The binder covered a patch of deoxyuridine 5'-triphosphate nucleotidohydrolase where strands, loops and a short helix meet, with aromatic side chains lying among polar and charged ones.

Target sequence: MSCEFAEPNQNKILKLEQEQPVLRFAKLSDNAHTPTKGSKLAAGYDLKSAYDYIVEPHGKTLVLTDLQIALPSGCYGRIAPRSGLAAKNFIDVGAGVIDEDYRGNVGVLLFNFGKDEFKVSKGDRIAQLILERIFLPDLVECKSLDETDRGSNGFGSSGSQ

Starting minibinder, 63 residues: GLPPITDAQFEEILRKLRKYLKAIEAQEDGKAGYSDEEFAYIQRELARYKRLFVRYHAQKENQ

The predicted pose of the binder on its target:
């Protein structure tokens, strides 16, 4: 008697190795600007203001991009400061997490900790959008947890008992 | 609730925010020598003072 063996599906393996995520976006108005990278390996996409704003000293302002985005599966979007605004102008961003399924207008909350007005013009780079992979595990409650070498020690120390 | 943030306290909050923002940029530019623990502390403090900044603004909008 002879036996026949099934071979693995090589096309499925090749597709998995060639898959590349994309960031999809749409412009909600003619004021929107395409997100750009400063270089091919830049950490994030530059987000640009759709309108003019003034961020008053010690104030805050929501800056709209008029962009709608669709994040690739398994990522969230983080709105992060662009370089060059912090030390000179004391501009920071409110921490923004954009969930994978968010389809609203992408807004950037700017804080002005400085003493001078900060002017935002249409098309100015105001923040960057960084895509970060995350795991979305189920939550399991336990009575207690197993011990580790670190134990309850933080700050780089090992369990020295 | 919480006691209101005074204008004098807000000036100190702003001073801290400017200080920590400078420190973070210096570390990210490679111009500071903070340990990982020191840098994590600075980041947590910036986050804490940012929440106070937001609370002060909310307080003023309700006056």
């Amino acid at each position: 008697m002879s036996c026949e063996f099934a071979e693995p599906n090589q096309n499925k393996i090749l597709k998995l190795e060639q898959e590349q995520p994309v960031l999809r976006f749409a412009k909600l108005s003619d004021n929107a600007h395409t997100p750009t990278k400063g270089s091919k390996l830049a950490a994030g996409y530059d987000l640009k203001s759709a309108y003019d704003y003034i961020v008053e000293p010690h104030g805050k302002t929501l800056v709209l991009t008029d962009l709608q985005i669709a994040l690739p599966s398994g990522c969230y979007g983080r709105i992060a400061p662009r370089s060059g605004l912090a030390a000179k102008n004391f501009i920071d961003v409110g921490a923004g997490v954009i969930d994978e399924d968010y389809r609203g207008n992408v807004g950037v909350l700017l804080f002005n900790f400085g003493k001078d007005e900060f002017k935002v013009s249409k098309g100015d780079r105001i923040a960057q959008l960084i895509l970060e992979r995350i795991f979305l595990p189920d939550l399991v409650e336990c009575k207690s947890l197993d011990e580790t070498d670190r134990g309850s020690n933080g700050f780089g120390s090992s369990g020295s008992q | 609730g919480l006691p209101p943030i005074t204008d004098a306290q807000f000036e100190e909050i702003l001073r801290k925010l400017r200080k920590y923002l400078k420190a973070i940029e210096a570390q990210e530019d490679g111009k500071a020598g903070y340990s990982d623990e020191e840098f994590a502390y600075i980041q947590r403090e910036l986050a804490r003072y940012k929440r106070l900044f937001v609370r002060y603004h909310a307080q003023k909008e309700n006056q």

All structures and outcomes here were computed, not measured, and real binding may differ. Each round mutated the template, the best design so far. Mutated residues were always the binder's, and their contact partners the target's.

Round 1 made Glu37→Ile/Arg44→Ile in helix 2, where neither residue touched the target steadily. In this variant, predicted recognition of the target was poorer. The isoleucines made no lasting contact either, so contacts did not explain the loss.

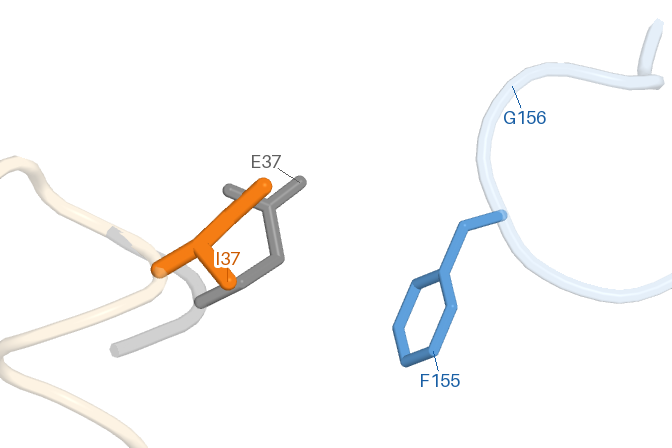
Glu37→Ile with target Phe155 and Gly156, the old side chain in gray, the new in orange and target residues in blue. In every panel, a dashed line is a polar contact in that particular model; the text counts only contacts that most of the models share.

Round 2 made Arg15→Glu/Leu46→His. Arg15 in helix 1 had no steady partner, and Leu46 in helix 2 grazed Asp92. In terms of predicted binding, the pair was an improvement and became the template. Glu15 stayed off the target, while His46 hydrogen-bonded to Asp92, probably suiting the carboxylate better than leucine had.

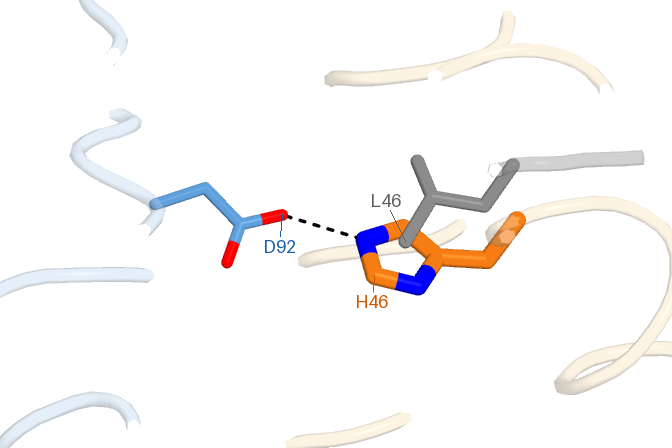
Leu46→His with target Asp92.

Round 3 made Glu25→Met in helix 1. The glutamate had hydrogen-bonded to the backbone of Gly84 and Ala87 and rested against Ala86 and Ala87. With methionine in place, the binder was predicted to outperform the template, and replaced it. Met25 lay against Ser83 and Ala86, while binder Lys22 eased off Phe90. A flexible nonpolar chain may have been cheaper to bury against this target helix than a charge.

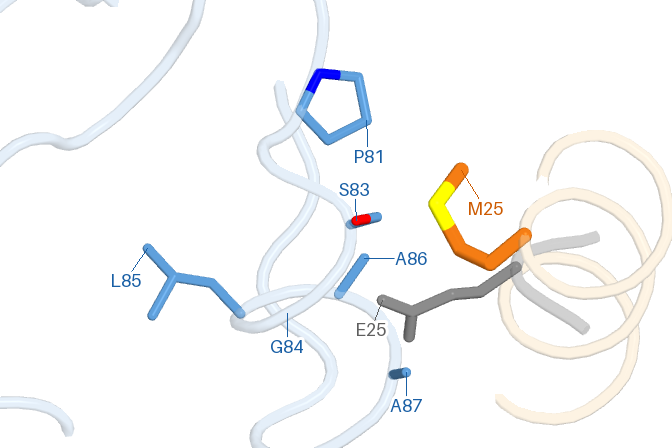
Glu25→Met with target Ser83, Gly84, Ala86 and Ala87.

Round 4 made His46→Leu, reverting the hydrogen-bond partner of Asp92. The computed call: worse. Leucine again only brushed Asp92. This isolated the benefit of histidine, most likely its hydrogen bond, and His46 stayed.

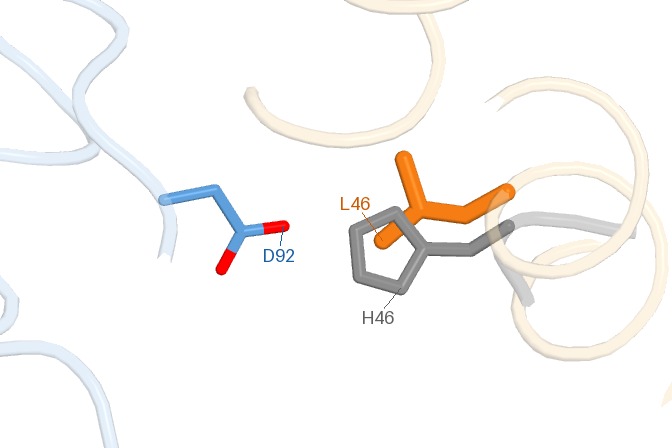
His46→Leu with target Asp92.

Round 5 made Leu14→Glu/Arg18→Thr in helix 1. Leu14 had touched His58 and Phe113, while Arg18 lay across Phe90 and Phe113 and hydrogen-bonded to the latter's backbone. Once both were introduced, the modelled interaction weakened greatly. No reliable binding position emerged. A carboxylate beside an aromatic ring and threonine's short reach could both have contributed.

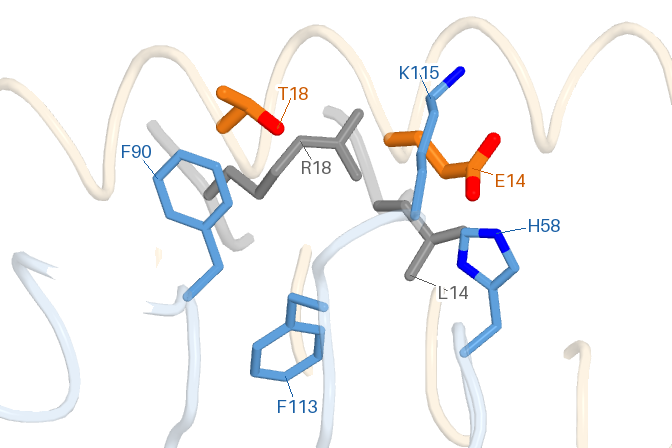
Leu14→Glu/Arg18→Thr with target His58, Phe90, Phe113 and Lys115.

Round 6 made Lys50→Trp in helix 2. The lysine had formed a salt bridge with Asp92, hydrogen-bonded to the Val93 backbone and lain against Asp92, Phe111 and Phe113. Introduced here, tryptophan was a large setback for predicted binding. It kept that packing and reached Gly94 but lost both polar bonds, the likely cause. Binder Phe53, Val54 and His57 also lost contacts, although binder Asp29 gained a hydrogen bond to Ser83.

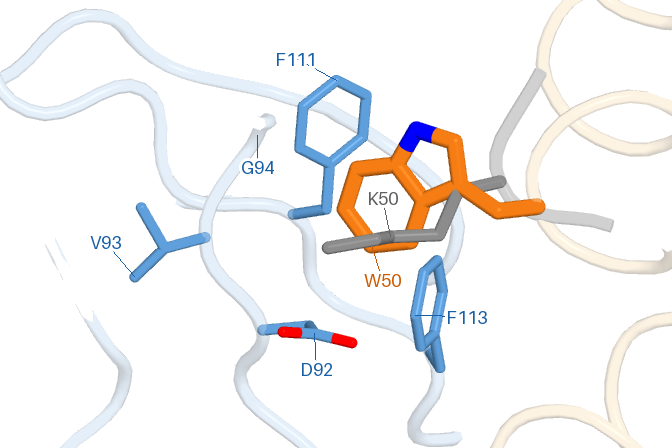
Lys50→Trp with target Asp92, Val93, Gly94, Phe111 and Phe113.

Round 7 made Leu21→Tyr/His57→Ser. Leu21 in helix 1 had nestled against Ala86, Phe90 and Asp92, while His57 in helix 2 hydrogen-bonded to the His58 backbone and touched Lys60. Predicted recognition was far poorer in this variant. The binder could not be placed with certainty. Tyrosine may have been too bulky, or serine too short.

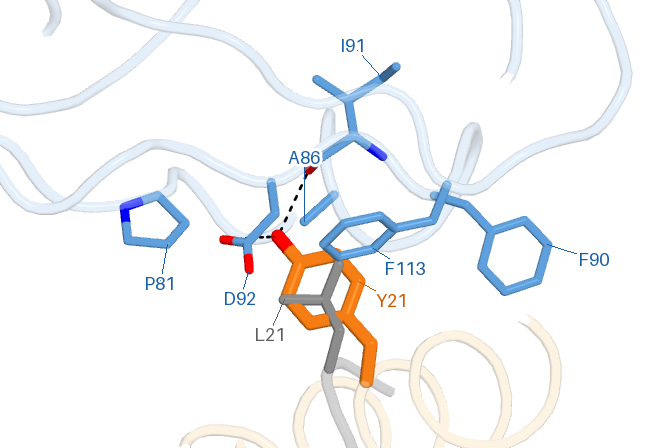
Leu21→Tyr with target Ala86, Phe90 and Asp92.

Round 8 made Leu14→Gly/Phe53→Leu. Both original residues had touched His58 and Phe113, and Phe53 in helix 2 also covered Gly59 and Phe111. For predicted binding, this was a long step backward. The binding geometry was uncertain. Both mutations removed nonpolar surface, and glycine may also have loosened helix 1.

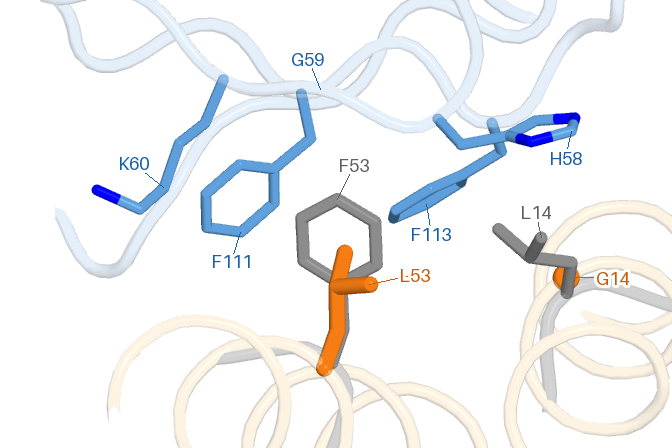
Leu14→Gly/Phe53→Leu laid onto the template's pose, with target His58, Gly59, Phe111 and Phe113.

Round 9 made Lys50→Phe/His57→Tyr. Lys50 had bonded to Asp92 and Val93, and His57 to His58. With these in place, the binder was predicted to underperform the template by far. Phe50 rested on Asp92, Phe111 and Phe113, and Tyr57 on Gly59 and Lys60, while binder Phe53 lost Gly59. Aromatic packing apparently could not replace the polar bonds.

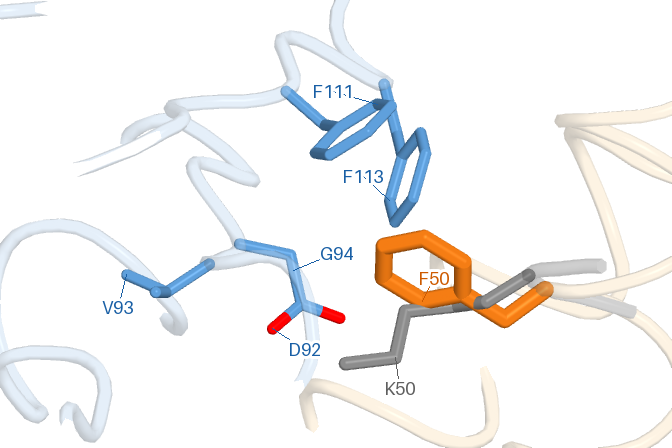
Lys50→Phe with target Asp92, Val93, Phe111 and Phe113.

Round 10 made Leu14→Phe, at the contact with His58 and Phe113. The computed call: far worse. Phe14 kept both partners, while binder Met25 gained Pro81 and binder Phe53 lost Gly59. The ring may have shifted the binder, though these small changes hardly explained so large a loss.

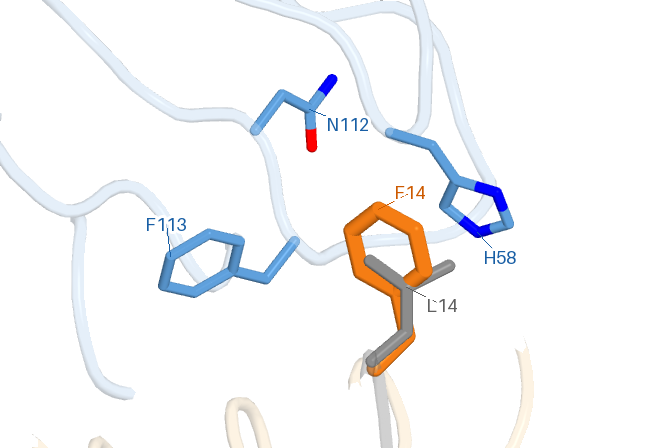
Leu14→Phe with target His58, Asn112 and Phe113.

Round 11 made Arg18→Met/Lys50→Ser. Arg18 had bonded to the Phe113 backbone, and Lys50 to Asp92 and Val93. Once the pair went in, the expected interaction weakened sharply. No dependable arrangement was found, plausibly because both helices had lost polar anchors.

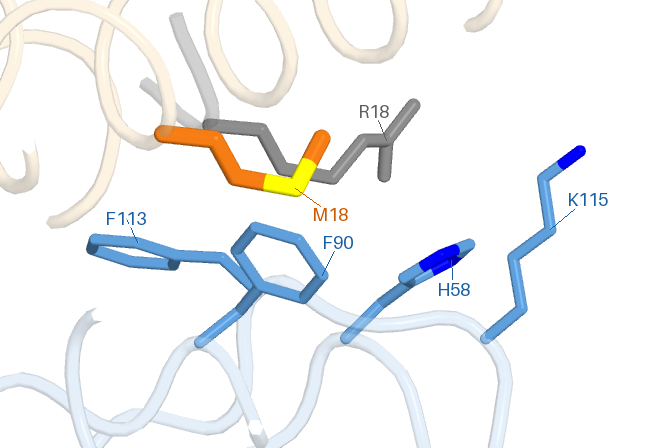
Arg18→Met with target His58, Phe90, Phe113 and Lys115.

Round 12 made Glu11→Tyr/Leu21→Phe in helix 1. Glu11 had skimmed His58, and Leu21 had met Ala86, Phe90 and Asp92. Together they were a major setback for modelled binding. Tyr11 settled on His58 and Phe21 added Ile91, while binder Phe53 lost Gly59. The larger residues may have gained contacts at the expense of overall fit.

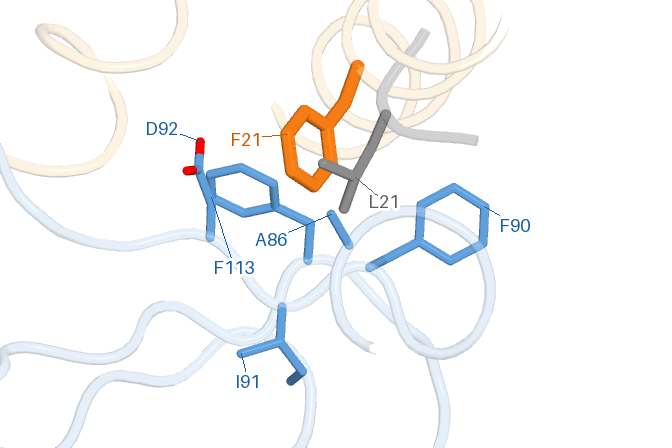
Leu21→Phe with target Ala86, Phe90, Ile91 and Asp92.

Round 13 made Leu14→Lys, where leucine had leaned on His58 and Phe113. In this variant, computed recognition was much poorer. Its placement was unreliable. Taken with the phenylalanine result, this suggested that the site needed both leucine's nonpolar character and its shape.

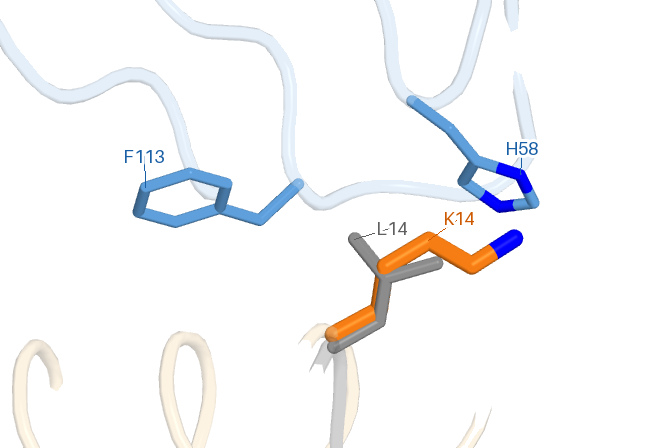
Leu14→Lys laid onto the template's pose, with target His58 and Phe113.

Round 14 made His57→Asn/Glu61→Lys near the end of helix 2. His57 had engaged His58 and Lys60, and Glu61 had formed a salt bridge with Lys60. In predicted binding, this fell far behind the template. Asn57 scarcely reached His58, and Lys61 had no steady partner. Either lost bond, or repulsion from target Lys60, could have mattered.

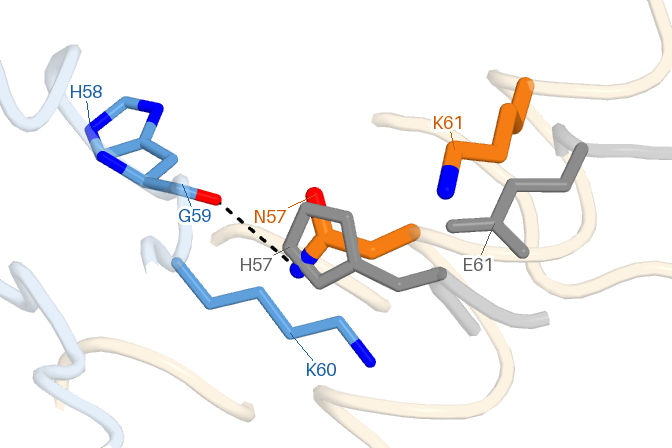
His57→Asn/Glu61→Lys with target His58, Gly59 and Lys60.

Round 15 made Leu21→Pro, at the contact with Ala86, Phe90 and Asp92. With proline in place, the binder was expected to underperform severely. No trustworthy complex formed in the model. Proline lacks a backbone amide hydrogen and probably distorted helix 1.

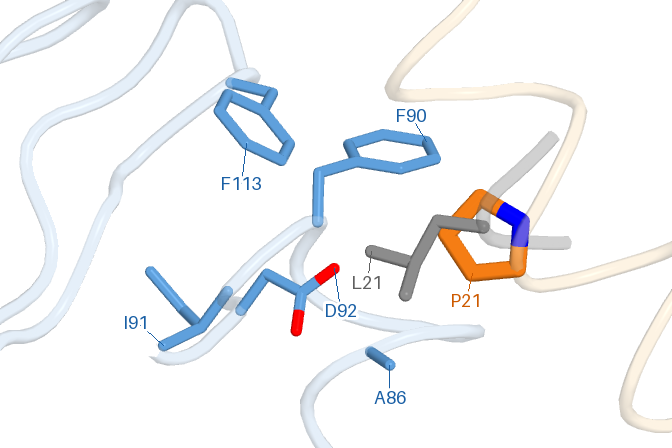
Leu21→Pro with target Ala86, Phe90 and Asp92.

Round 16 made Leu17→Ala/Lys22→Leu in helix 1. Leu17 had rested on Phe113, and Lys22 only grazed Phe90. The computed call: better, and this became the template. Ala17 still touched Phe113, and Leu22 covered Ala87 and Phe90. Elsewhere in the binder, Met25 gained Pro81, Arg18 no longer sat near the like-charged target Lys115, and Lys50 lost packing against Asp92 and Phe113 but kept its polar bonds. Better nonpolar coverage was a plausible cause, though neither mutation was tested alone.

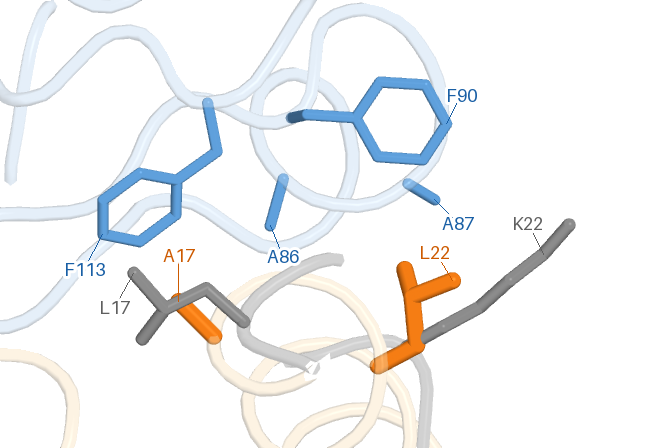
Leu17→Ala/Lys22→Leu with target Ala86, Ala87, Phe90 and Phe113.

Round 17 made Leu21→Phe/Lys50→Arg. Leu21 had touched Pro81, Ala86, Phe90 and Asp92, while Lys50 engaged Asp92, Val93 and Phe111. Once these were introduced, the predicted interaction weakened greatly. Phe21 traded Phe90 for Ile91, and binder Leu22 lost Ala87. Arg50 kept Val93 and Phe111 but not the salt bridge. That missing bridge or crowding at position 21 may have been responsible.

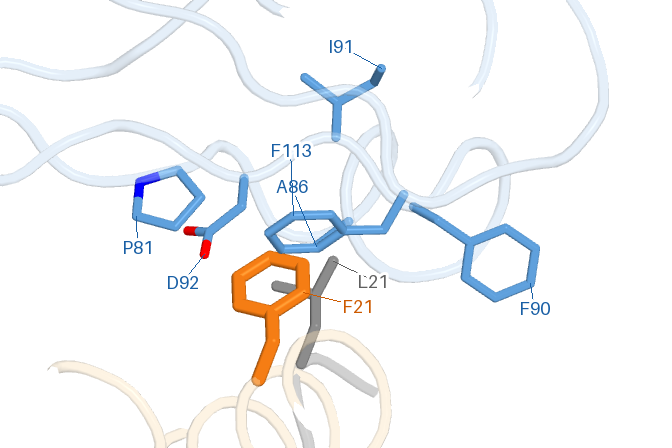
Leu21→Phe with target Pro81, Ala86, Phe90, Ile91 and Asp92.

The best design came from round 16 and carried Arg15→Glu/Leu17→Ala/Lys22→Leu/Glu25→Met/Leu46→His. It was predicted to bind far better than the start, with a confidently modelled interface.

Final sequence: GLPPITDAQFEEILEKARKYLLAIMAQEDGKAGYSDEEFAYIQREHARYKRLFVRYHAQKENQ

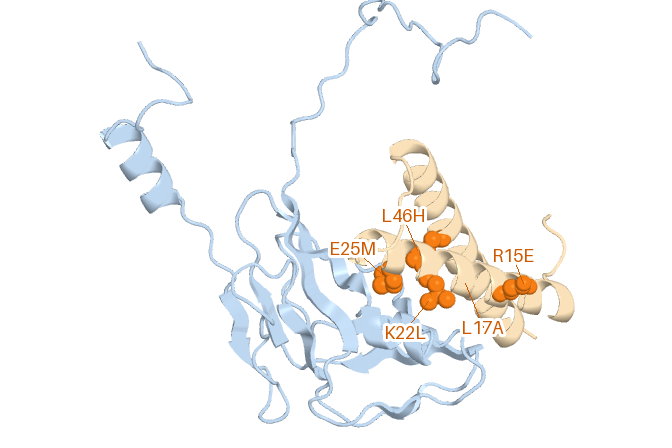
The final complex, with the target pale blue, the binder pale orange and side chains that differ from the start as orange spheres.

The predictions favored nonpolar cover for the target's aromatic patch, held by well-placed polar bonds. On binder helix 1, that meant leucine at 14 against target His58 and Phe113, leucine at 21 against Ala86 and Phe90, and methionine at 25 on the short target helix. Ala17 and Leu22 were favored as a pair. Arg18 lay over target Phe90 and Phe113, though it was never mutated alone.

On helix 2, the predictions favored His46 and Lys50 as polar partners for target Asp92, each supported by a single mutation. Binder Phe53 and His57 covered target residues 58 to 60, with Phe53 also reaching Phe111 and Phe113, but their importance rested on paired mutations.

The predictions disfavored charge or an aromatic ring at binder position 14, proline at 21 and tryptophan at 50. Every paired change that put a ring at 21 or replaced Lys50 or His57 also fared far worse. Extra contacts from bulkier side chains at these positions never improved predicted binding.